Researcher: The target is a DUF3502 domain-containing protein from Clostridia, possibly just one domain of it: MSIGCIPQKDLGFSFDMTPVQTEYAQMQAVEQEYFNPITNGLVEYDEAIDEALKKLDEAGIDCFLEEYQKQFNAFYESKNK

The starting binder is an antibody Fv: VH: QVQLVQSGAEVKKPGSSVKVSCKASGGSINNFIISWVRQAPGQGLEWMGWIFRLFDRTNYAQKFQGRVIITADESSNTAYMELNSLKSEDTAVYYCAKHFDFDIIEFFLGLGGPLDIWGQGTMVTVSS VL: DIVLTQTPLSLPVSLGDQASISCRSSQSLNIRYANTPLHWYLQKPGQSPKLLIYKVSNRDSGVPDRFSGSGSGTDFTLKISRVEAEDLGVYFCSQGFPGYRYTFGAGTKLELK

Predicted complex (target, then binder):
């Protein structure tokens, strides 16, 4: 499940970066170095995408997504009680 | 329910600027990717750009680069689109629209997601 | 830019007819590691566009199941199994292929004969 699949009921949700600050910083660096050239049209998608995704995995996207989902689920449950 | 309500119609002279507002309710503007799309009379739809305040990011269609400024203000829960150096060809209805959902991989790819909630539109007329 | 060509531009129908609208892309919209970003909107007279189908075949919430989308690569189709009066208007396809050159088709006007 992607972060973007969470409905509009996340009004007031504030994600705490602290547990994944390192992964977040690494993911932003990967975006700037490997994804921005793709989205800015500087390289071809099919030629660049495999390396970009590999770097994103190495940056800890799975760990980041697990933490985001954990915090959102806790928020959602507290809002619905 | 998320809703987007836009500012009223405007009449402008060539060479001037317009700033259209888009106020969100039912959700925080920070959590939405907001696109601006225009429609000239009797014509199709044309994407102009988007803003995502959560990551402090904007992107503009190349056609509008240098003429469009898209911003958002958290305190008023409002997004804005400013189009400068107006020409008669800029006469159109301007829409703001919310992207369906956020997916971080799709976001990093710059993939254009569906626009599920649209404002009512703002007619901007540029006449000499 | 990726050009989306819709056919027909005007589609006269009787209520109860099946309608089929084509959207052809100037390049393949197949994307490795992501869903195809081809979407359909309906714009009724005097209204904002409304999302019908996203990512080729997924109906938006509240869209009746008489609407279906299909296709891949360069060829996409929107079908309405039985046209109702509330379905009249202009249908647009759109593409969101990476690179911030998002475009829309010119539209197909669904109208009564």
């Amino acid at each position: 499940m992607s972060i973007g699949c969470i409905p509009q009921k996340d009004l007031g949700f504030s994600f705490d970066m602290t547990p994944v600050q390192t992964e977040y910083a690494q993911m932003q660096a990967v975006e700037q170095e490997y994804f921005n050239p793709i989205t800015n049209g500087l390289v071809e998608y099919d030629e660049a995408i495999d390396e970009a995704l590999k770097k994103l995995d190495e940056a800890g996207i799975d760990c980041f997504l697990e933490e985001y989902q954990k915090q959102f689920n806790a928020f959602y449950e507290s809002k619905n009680k | 329910q998320v809703q987007l309500v836009q500012s009223g119609a405007e009449v402008k002279k060539p060479g001037s600027s317009v700033k259209v507002s888009c106020k969100a309710s039912g959700g925080s503007i920070n959590n939405f990717i907001i696109s601006w799309v225009r429609q000239a009379p009797g014509q199709g739809l044309e994407w102009m750009g988007w803003i995502f305040r959560l990551f402090d990011r904007t992107n503009y269609a190349q056609k509008f680069q240098g003429r469009v400024i898209i911003t958002a203000d958290e305190s008023s829960n409002t997004a804005y689109m400013e189009l400068n150096s107006l020409k008669s060809e800029d006469t159109a209805v301007y829409y703001c629209a919310k992207h369906f959902d956020f997916d971080i991989i799709e976001f990093f790819l710059g993939l254009g997601g569906p626009l599920d909630i649209w404002g009512q539109g703002t007619m901007v007329t540029v006449s000499s | 830019d990726i050009v989306l060509t819709q056919t027909p531009l005007s589609l006269p129908v009787s209520l109860g007819d099946q309608a089929s609208i084509s959207c052809r892309s100037s390049q393949s919209l197949n994307i490795r590691y992501a869903n195809t970003p081809l979407h359909w909107y309906l714009q009724k007279p005097g209204q904002s566009p409304k999302l019908l189908i996203y990512k080729v075949s997924n109906r938006d919430s509240g869209v009746p199941d008489r609407f279906s989308g299909s296709g891949s690569g360069t060829d996409f189709t929107l079908k309405i199994s039985r046209v109702e009066a509330e379905d009249l208007g202009v249908y647009f396809c759109s593409q969101g292929f990476p690179g911030y050159r998002y475009t829309f088709g010119a539209g197909t006007k669904l109208e009564l004969k």

Where does it sit?

Modeller: Against a helical face running from Tyr24 to Tyr68, beside the target's N-terminal loop. Heavy CDR-H3 meets a largely hydrophobic surface including Met27, Phe35 and Leu56, while light CDR-L1 lies near Tyr45, Asp46 and Asp50. Numbering is sequential along each chain. Binder residues are always marked heavy or light, and unmarked ones are the target's. All structures and changes in binding are computed, and none is confirmed by measurement.

Researcher: The first candidate pairs heavy Asn31→Arg in CDR-H1 with light Arg32→His in CDR-L1. How does it fare?

Modeller: It is expected to be a much weaker binder than the start. Heavy Asn31 only grazes Asp10, but light Arg32 forms salt bridges with Asp46 and Asp50, which a shorter, mostly neutral histidine would struggle to keep. The candidate cannot be placed reliably, so neither edit can be singled out.

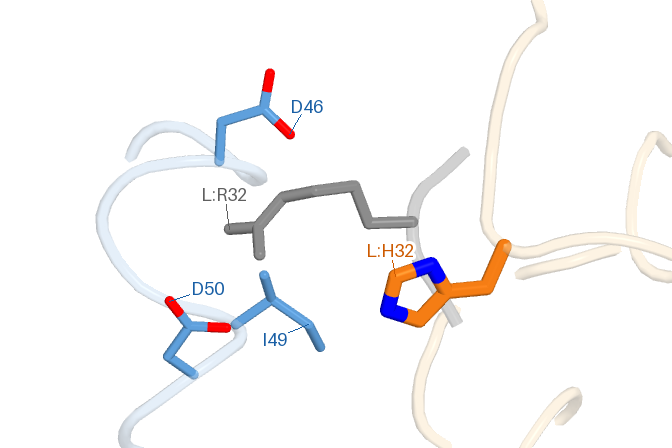
Light Arg32→His laid onto the earlier pose near Asp46, Ile49 and Asp50, with the old side chain gray, the new one orange and target residues blue. These views use one predicted model apiece and draw its polar contacts as dashes; the description keeps to bonds found in a majority of the models.

Researcher: What about heavy Phe108→Tyr in CDR-H3?

Modeller: That is expected to help, and it becomes the running best. Both rings rest against Met27, Glu31, Phe35 and Leu56. The added hydroxyl may suit the partly polar surroundings, though no new hydrogen bond appears to explain the gain.

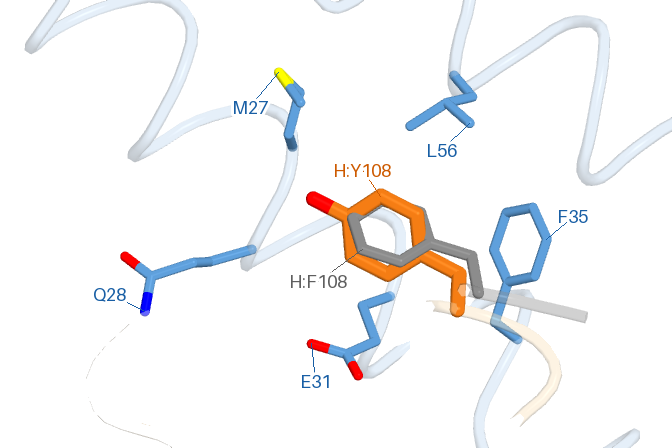
Heavy Phe108→Tyr with Met27, Gln28, Glu31, Phe35 and Leu56.

Researcher: On that background, heavy Leu54→Val in CDR-H2 with light Gly99→Phe in CDR-L3?

Modeller: Together they are expected to hurt badly. Heavy Leu54 nestles against Phe15 and Met17, and light Gly99 just brushes Thr39. Valine might fall short, or phenylalanine might crowd its loop, but no trustworthy pose emerges to tell us.

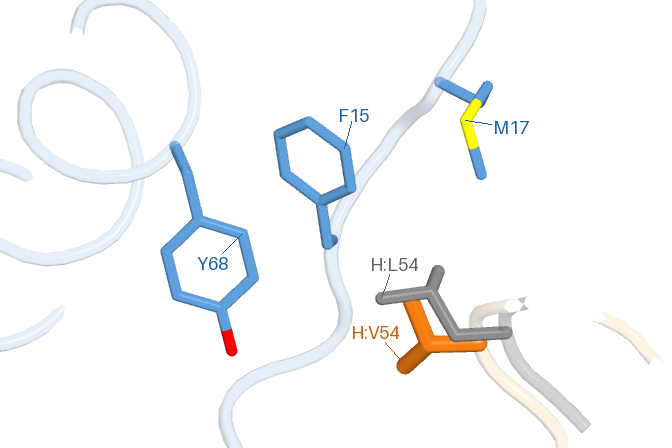
Heavy Leu54→Val with Phe15, Met17 and Tyr68.

Researcher: And light Tyr100→Gln, in CDR-L3?

Modeller: A weaker binder is expected. The tyrosine only skims Thr39 in the running best, and glutamine finds no lasting partner. Elsewhere, heavy Asn31 and heavy Glu74 gain hydrogen bonds to Tyr68 and Ser14, while heavy Leu54 loses Met17. The ring may help position the binder indirectly.

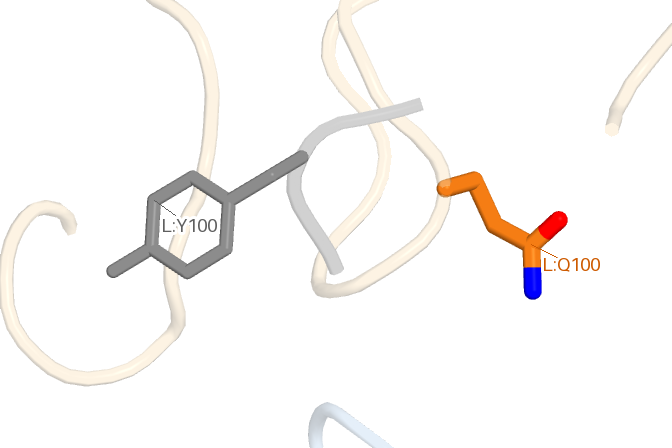
Light Tyr100→Gln, with the old binder laid onto the new pose and no target residue close enough to draw.

Researcher: Suppose light Tyr100→Gln comes with heavy Asn31→Trp.

Modeller: That candidate is expected to be a far weaker binder. In the running best, heavy Asn31 lies against Phe13 and hydrogen-bonds to its backbone. Tryptophan instead contacts Ile6 and Tyr68, hydrogen-bonding to the latter, and heavy Leu54 loses both Phe15 and Met17. The glutamine again has no partner. Since it costs less alone, the bulky tryptophan probably adds to the damage.

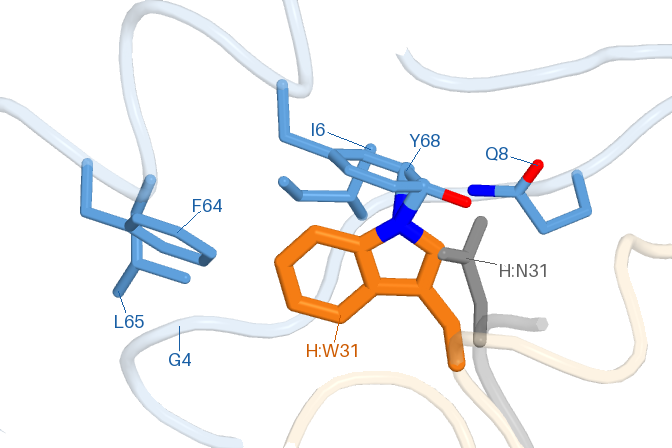
Heavy Asn31→Trp, with the old binder laid onto the new pose, among Gly4, Ile6, Gln8, Phe64, Leu65 and Tyr68.

Researcher: What does heavy Arg57→Tyr do in CDR-H2?

Modeller: It is expected to hurt. Arginine forms a salt bridge with Glu31, whereas the uncharged tyrosine hardly reaches that residue. The lost charge pairing is the likely cost.

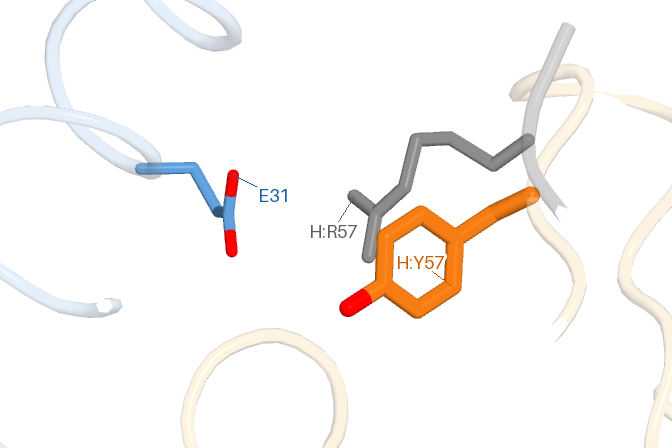
Heavy Arg57→Tyr beside Glu31.

Researcher: Next, heavy Phe55→Asp in CDR-H2 with heavy Asp116→Pro in CDR-H3.

Modeller: The expectation is a much weaker binder. Heavy Phe55 sits against Tyr24 and Phe64, and its backbone hydrogen-bonds to Tyr24. Aspartate offers a hydrogen bond to Tyr24 but none of the aromatic packing. Proline, meanwhile, gives up the salt bridge from heavy Asp116 to Lys9. Either loss could matter.

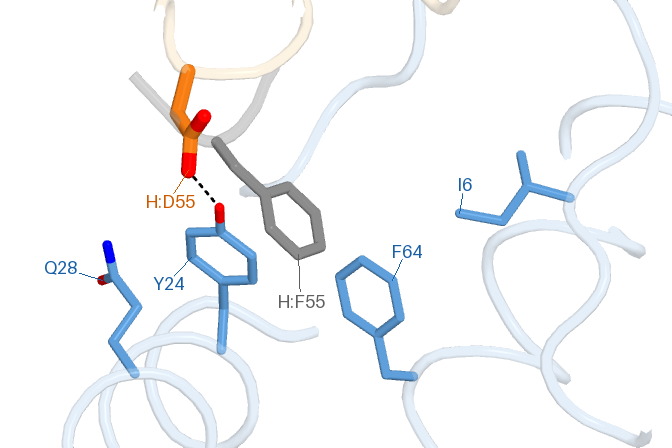
Heavy Phe55→Asp with Ile6, Tyr24, Gln28 and Phe64.

Researcher: How about heavy Phe102→Met in CDR-H3?

Modeller: This edit alone is expected to hurt greatly. Phenylalanine leans on Ile6 and Gln8 and shares a backbone-to-backbone hydrogen bond with Ile6. Methionine merely grazes Ile3 and Gly4, and heavy Leu54 loses Met17. A flat, rigid ring may hold the target's N-terminal loop in a way that a flexible hydrophobic chain cannot.

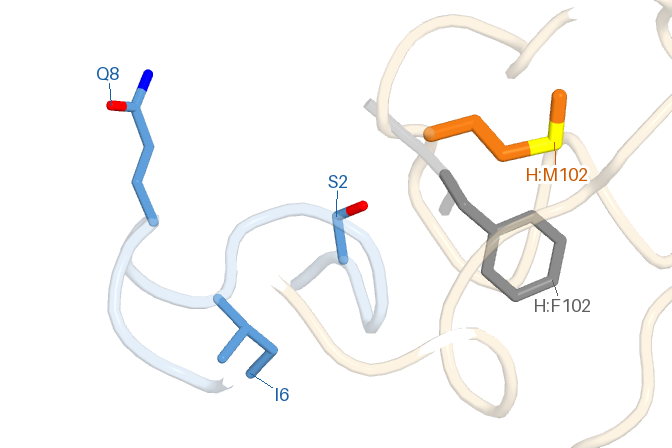
Heavy Phe102→Met with Ser2, Ile6 and Gln8.

Researcher: And heavy Lys98→Asn, at the base of CDR-H3?

Modeller: Binding is expected to stay about the same, so the running best stands. Lysine's hydrogen bond to the Gln8 backbone fades to a glancing contact, while heavy Asp103 settles against Cys5. Either the bond is worth little or the new contact offsets it.

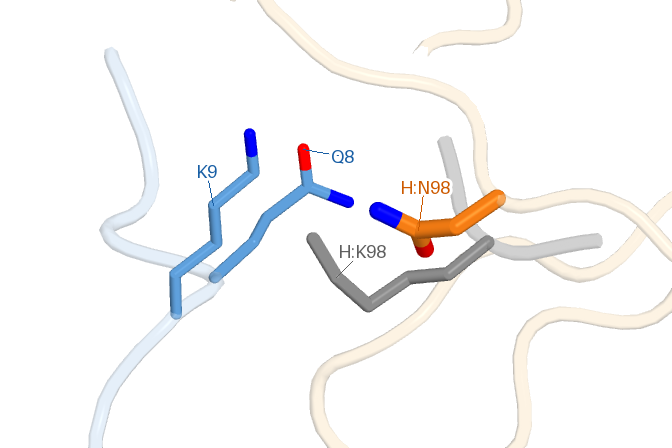
Heavy Lys98→Asn near Gln8 and Lys9.

Researcher: What happens with heavy Asn31→Tyr plus heavy Asp103→Lys in CDR-H3?

Modeller: They are expected to give a much weaker binder. Tyrosine contacts Phe13, Phe15 and Tyr68 and hydrogen-bonds to the backbone of Phe15 instead of Phe13. However, heavy Leu54 loses Phe15, perhaps displaced by the ring. At heavy position 103, both aspartate and lysine only skim the N-terminal loop. The contacts don't settle which edit is responsible.

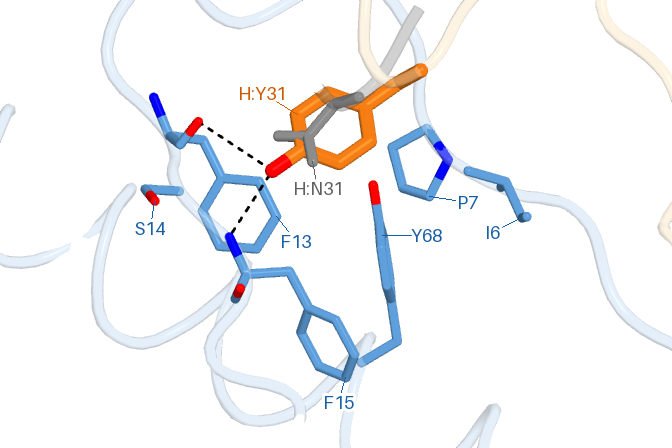
Heavy Asn31→Tyr with Ile6, Pro7, Phe13, Ser14, Phe15 and Tyr68.

Researcher: Heavy Gly27→Asp, in CDR-H1?

Modeller: That is expected to hurt. Glycine lies loosely beside Asp10, Leu11 and Gly12, and aspartate stays loosely beside Asp10 and Leu11. A negative charge may be unwelcome next to another acid and a hydrophobic side chain.

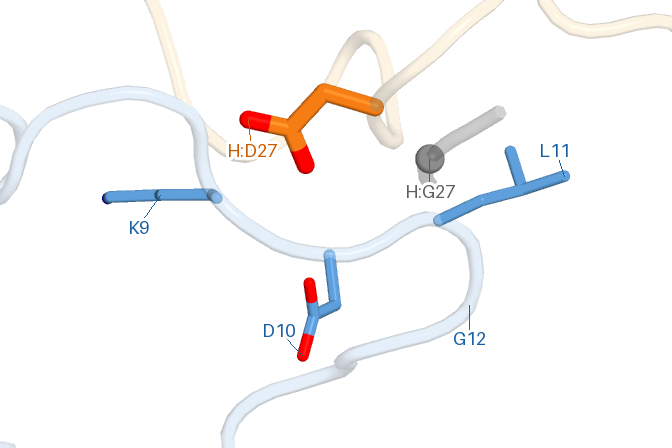
Heavy Gly27→Asp with Lys9, Asp10, Leu11 and Gly12.

Researcher: Then heavy Asn31→Asp with light Tyr100→Arg?

Modeller: A far weaker binder is expected. Aspartate is about the size of asparagine but lacks its side-chain hydrogen-bond donor, which may be why the bond to Phe13 disappears. The arginine finds no stable partner. Heavy Ile105 and heavy Leu109 also lose Leu53 and Phe35, despite added contacts to Glu31 and Tyr45 elsewhere. The two edits' effects can't be separated.

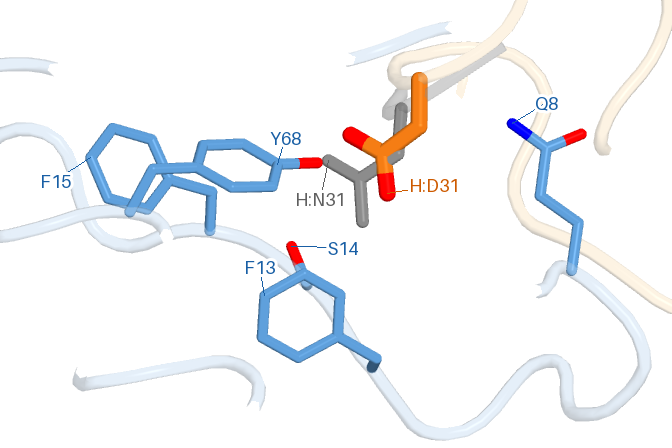
Heavy Asn31→Asp with Gln8, Phe13, Ser14, Phe15 and Tyr68.

Researcher: What of heavy Phe102→Glu together with light Tyr33→His in CDR-L1?

Modeller: The pair is expected to hurt severely, and no dependable pose is found. Glutamate removes the ring beside Ile6 and Gln8, which methionine already fails to replace. Light Tyr33 covers Ile49, Asp50 and Leu53 and hydrogen-bonds to Asp50, a span that histidine may be too small for. Both edits are plausible causes.

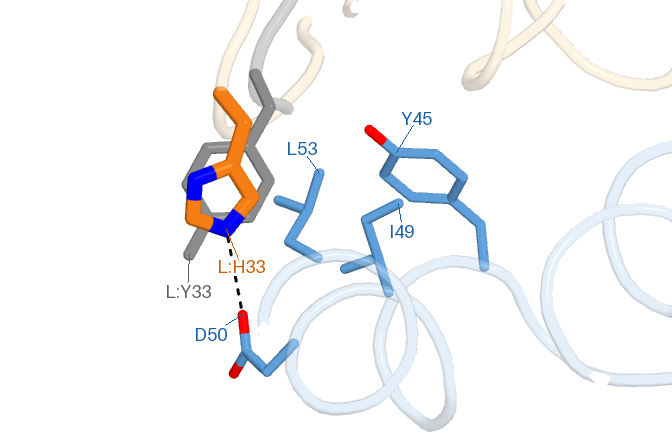
Light Tyr33→His with Tyr45, Ile49, Asp50 and Leu53.

Researcher: And heavy Phe55→Lys by itself?

Modeller: It is expected to be a weaker binder. Lysine leaves Tyr24 and Phe64 for a salt bridge with Glu31, and the binder shifts. Light Pro98 gains Tyr45, but heavy Leu54 loses Phe15 and Met17, and heavy Tyr108 loses Met27. The new charge pair apparently cannot repay so much hydrophobic packing.

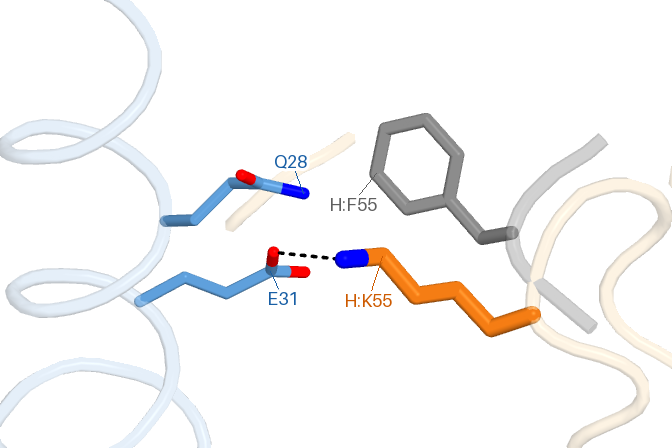
Heavy Phe55→Lys, with the old binder laid onto the new pose, near Gln28 and Glu31.

Researcher: How do heavy Gly26→Tyr and heavy Gly27→Val fare in CDR-H1?

Modeller: This candidate is expected to be a stronger binder and becomes the running best, keeping heavy Tyr108. Both glycines only brush Asp10, Leu11 and Gly12. Now heavy Tyr26 shares a backbone-to-backbone hydrogen bond with Leu11, heavy Val27 lightly touches Pro7 and Leu11, and heavy Phe102 gains Ile3. Replacing flexible glycines may steady the loop, and valine avoids the charge that aspartate brings there. The credit belongs to the pair.

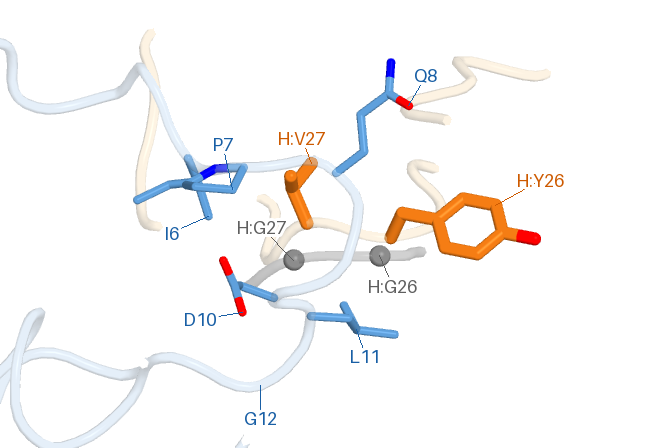
Heavy Gly26→Tyr and heavy Gly27→Val with Ile6, Pro7, Gln8, Asp10, Leu11 and Gly12.

Researcher: From there, heavy Leu109→Phe in CDR-H3?

Modeller: It is expected to hurt. Phenylalanine keeps leucine's contacts with Phe35 and Tyr45 and adds Ile49. Yet heavy Asn31 trades its hydrogen bond to the Phe13 backbone for one to Tyr68, amid other small rearrangements. The larger ring may nudge the binder out of its fit, though the local contacts don't explain the loss.

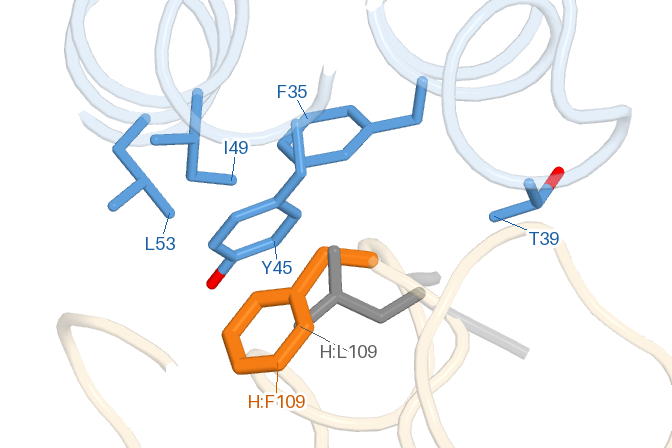
Heavy Leu109→Phe with Phe35, Thr39, Tyr45, Ile49 and Leu53.

Researcher: And heavy Leu109→Trp with light Tyr33→Leu?

Modeller: That is expected to be a much weaker binder, with no convincing placement. Tryptophan may be too bulky for the space by Phe35 and Tyr45, consistent with phenylalanine there. Leucine at light position 33 cannot make tyrosine's side-chain hydrogen bond to Asp50. Their shares of the loss are unknown.

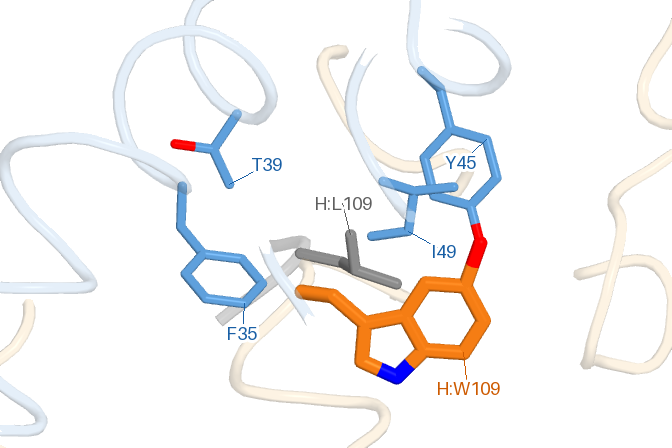
Heavy Leu109→Trp with Phe35, Thr39, Tyr45 and Ile49.

Researcher: What about heavy Phe55→Leu with heavy Tyr108→Glu?

Modeller: They are expected to hurt considerably. Leucine preserves the contacts with Tyr24 and Phe64, including the backbone hydrogen bond. Glutamate keeps Phe35 but loses Met27 and Leu56, and puts a negative charge close to Glu31. Heavy Phe32 gains Ile6, while heavy Asn31 loses its bond to Phe13. The glutamate looks the likelier cause, although no candidate isolates it.

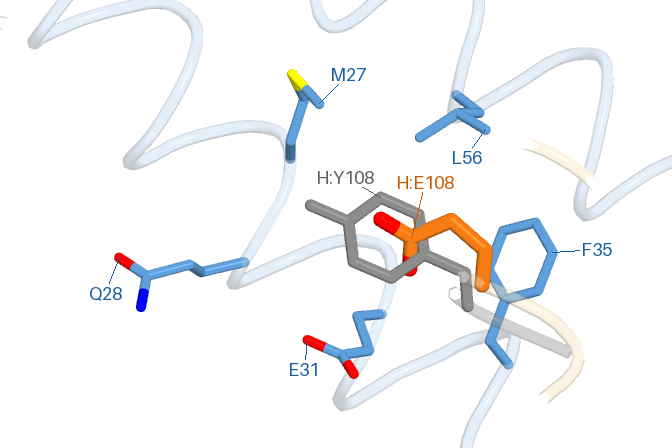
Heavy Tyr108→Glu with Met27, Gln28, Glu31, Phe35 and Leu56.

Researcher: Which design is best overall?

Modeller: The one carrying heavy Gly26→Tyr, heavy Gly27→Val and heavy Phe108→Tyr. It is expected to be a much stronger binder than the start, with moderate confidence in its modelled interface. Its sequence is: VH: QVQLVQSGAEVKKPGSSVKVSCKASYVSINNFIISWVRQAPGQGLEWMGWIFRLFDRTNYAQKFQGRVIITADESSNTAYMELNSLKSEDTAVYYCAKHFDFDIIEFYLGLGGPLDIWGQGTMVTVSS VL: DIVLTQTPLSLPVSLGDQASISCRSSQSLNIRYANTPLHWYLQKPGQSPKLLIYKVSNRDSGVPDRFSGSGSGTDFTLKISRVEAEDLGVYFCSQGFPGYRYTFGAGTKLELK

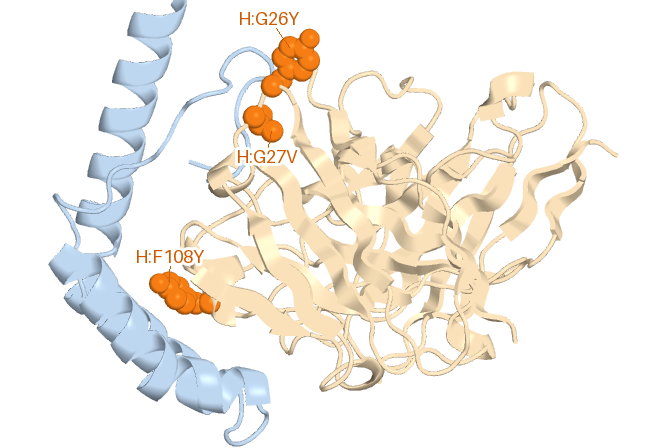
The final complex, with the target pale blue, the binder pale orange and side chains that differ from the start as orange spheres.

Researcher: So what does this target want from a binder?

Modeller: On the helical face, the predictions favor well-fitted hydrophobic side chains: tyrosine at heavy 108 against Met27, Phe35 and Leu56, leucine at heavy 109 against Phe35 and Tyr45, and phenylalanine at heavy 55 against Tyr24 and Phe64. Heavy Ile104, heavy Ile105 and light Ile31 extend that surface, though they are untested. Heavy Arg57 supplies a favored positive charge for Glu31. Light Arg32 and light Tyr33 engage Asp46 and Asp50 between them and look worth keeping, although they are only edited alongside other positions.

Along the N-terminal loop, the predictions favor a ring at heavy 102 and the pairing of heavy Tyr26 with heavy Val27 beside Leu11. Heavy Asn31 and heavy Leu54 hold Phe13 and Phe15, and every candidate replacing either fares poorly, though always with a second edit. Light Tyr100 is preferred to glutamine despite little direct contact, while heavy 98 tolerates asparagine.

The predictions argue against placing acids beside Asp10 or Glu31, putting larger rings at heavy 109, and trading hydrophobic packing for a charge at heavy 55. An added contact does not seem to pay when it unsettles the rest of the interface.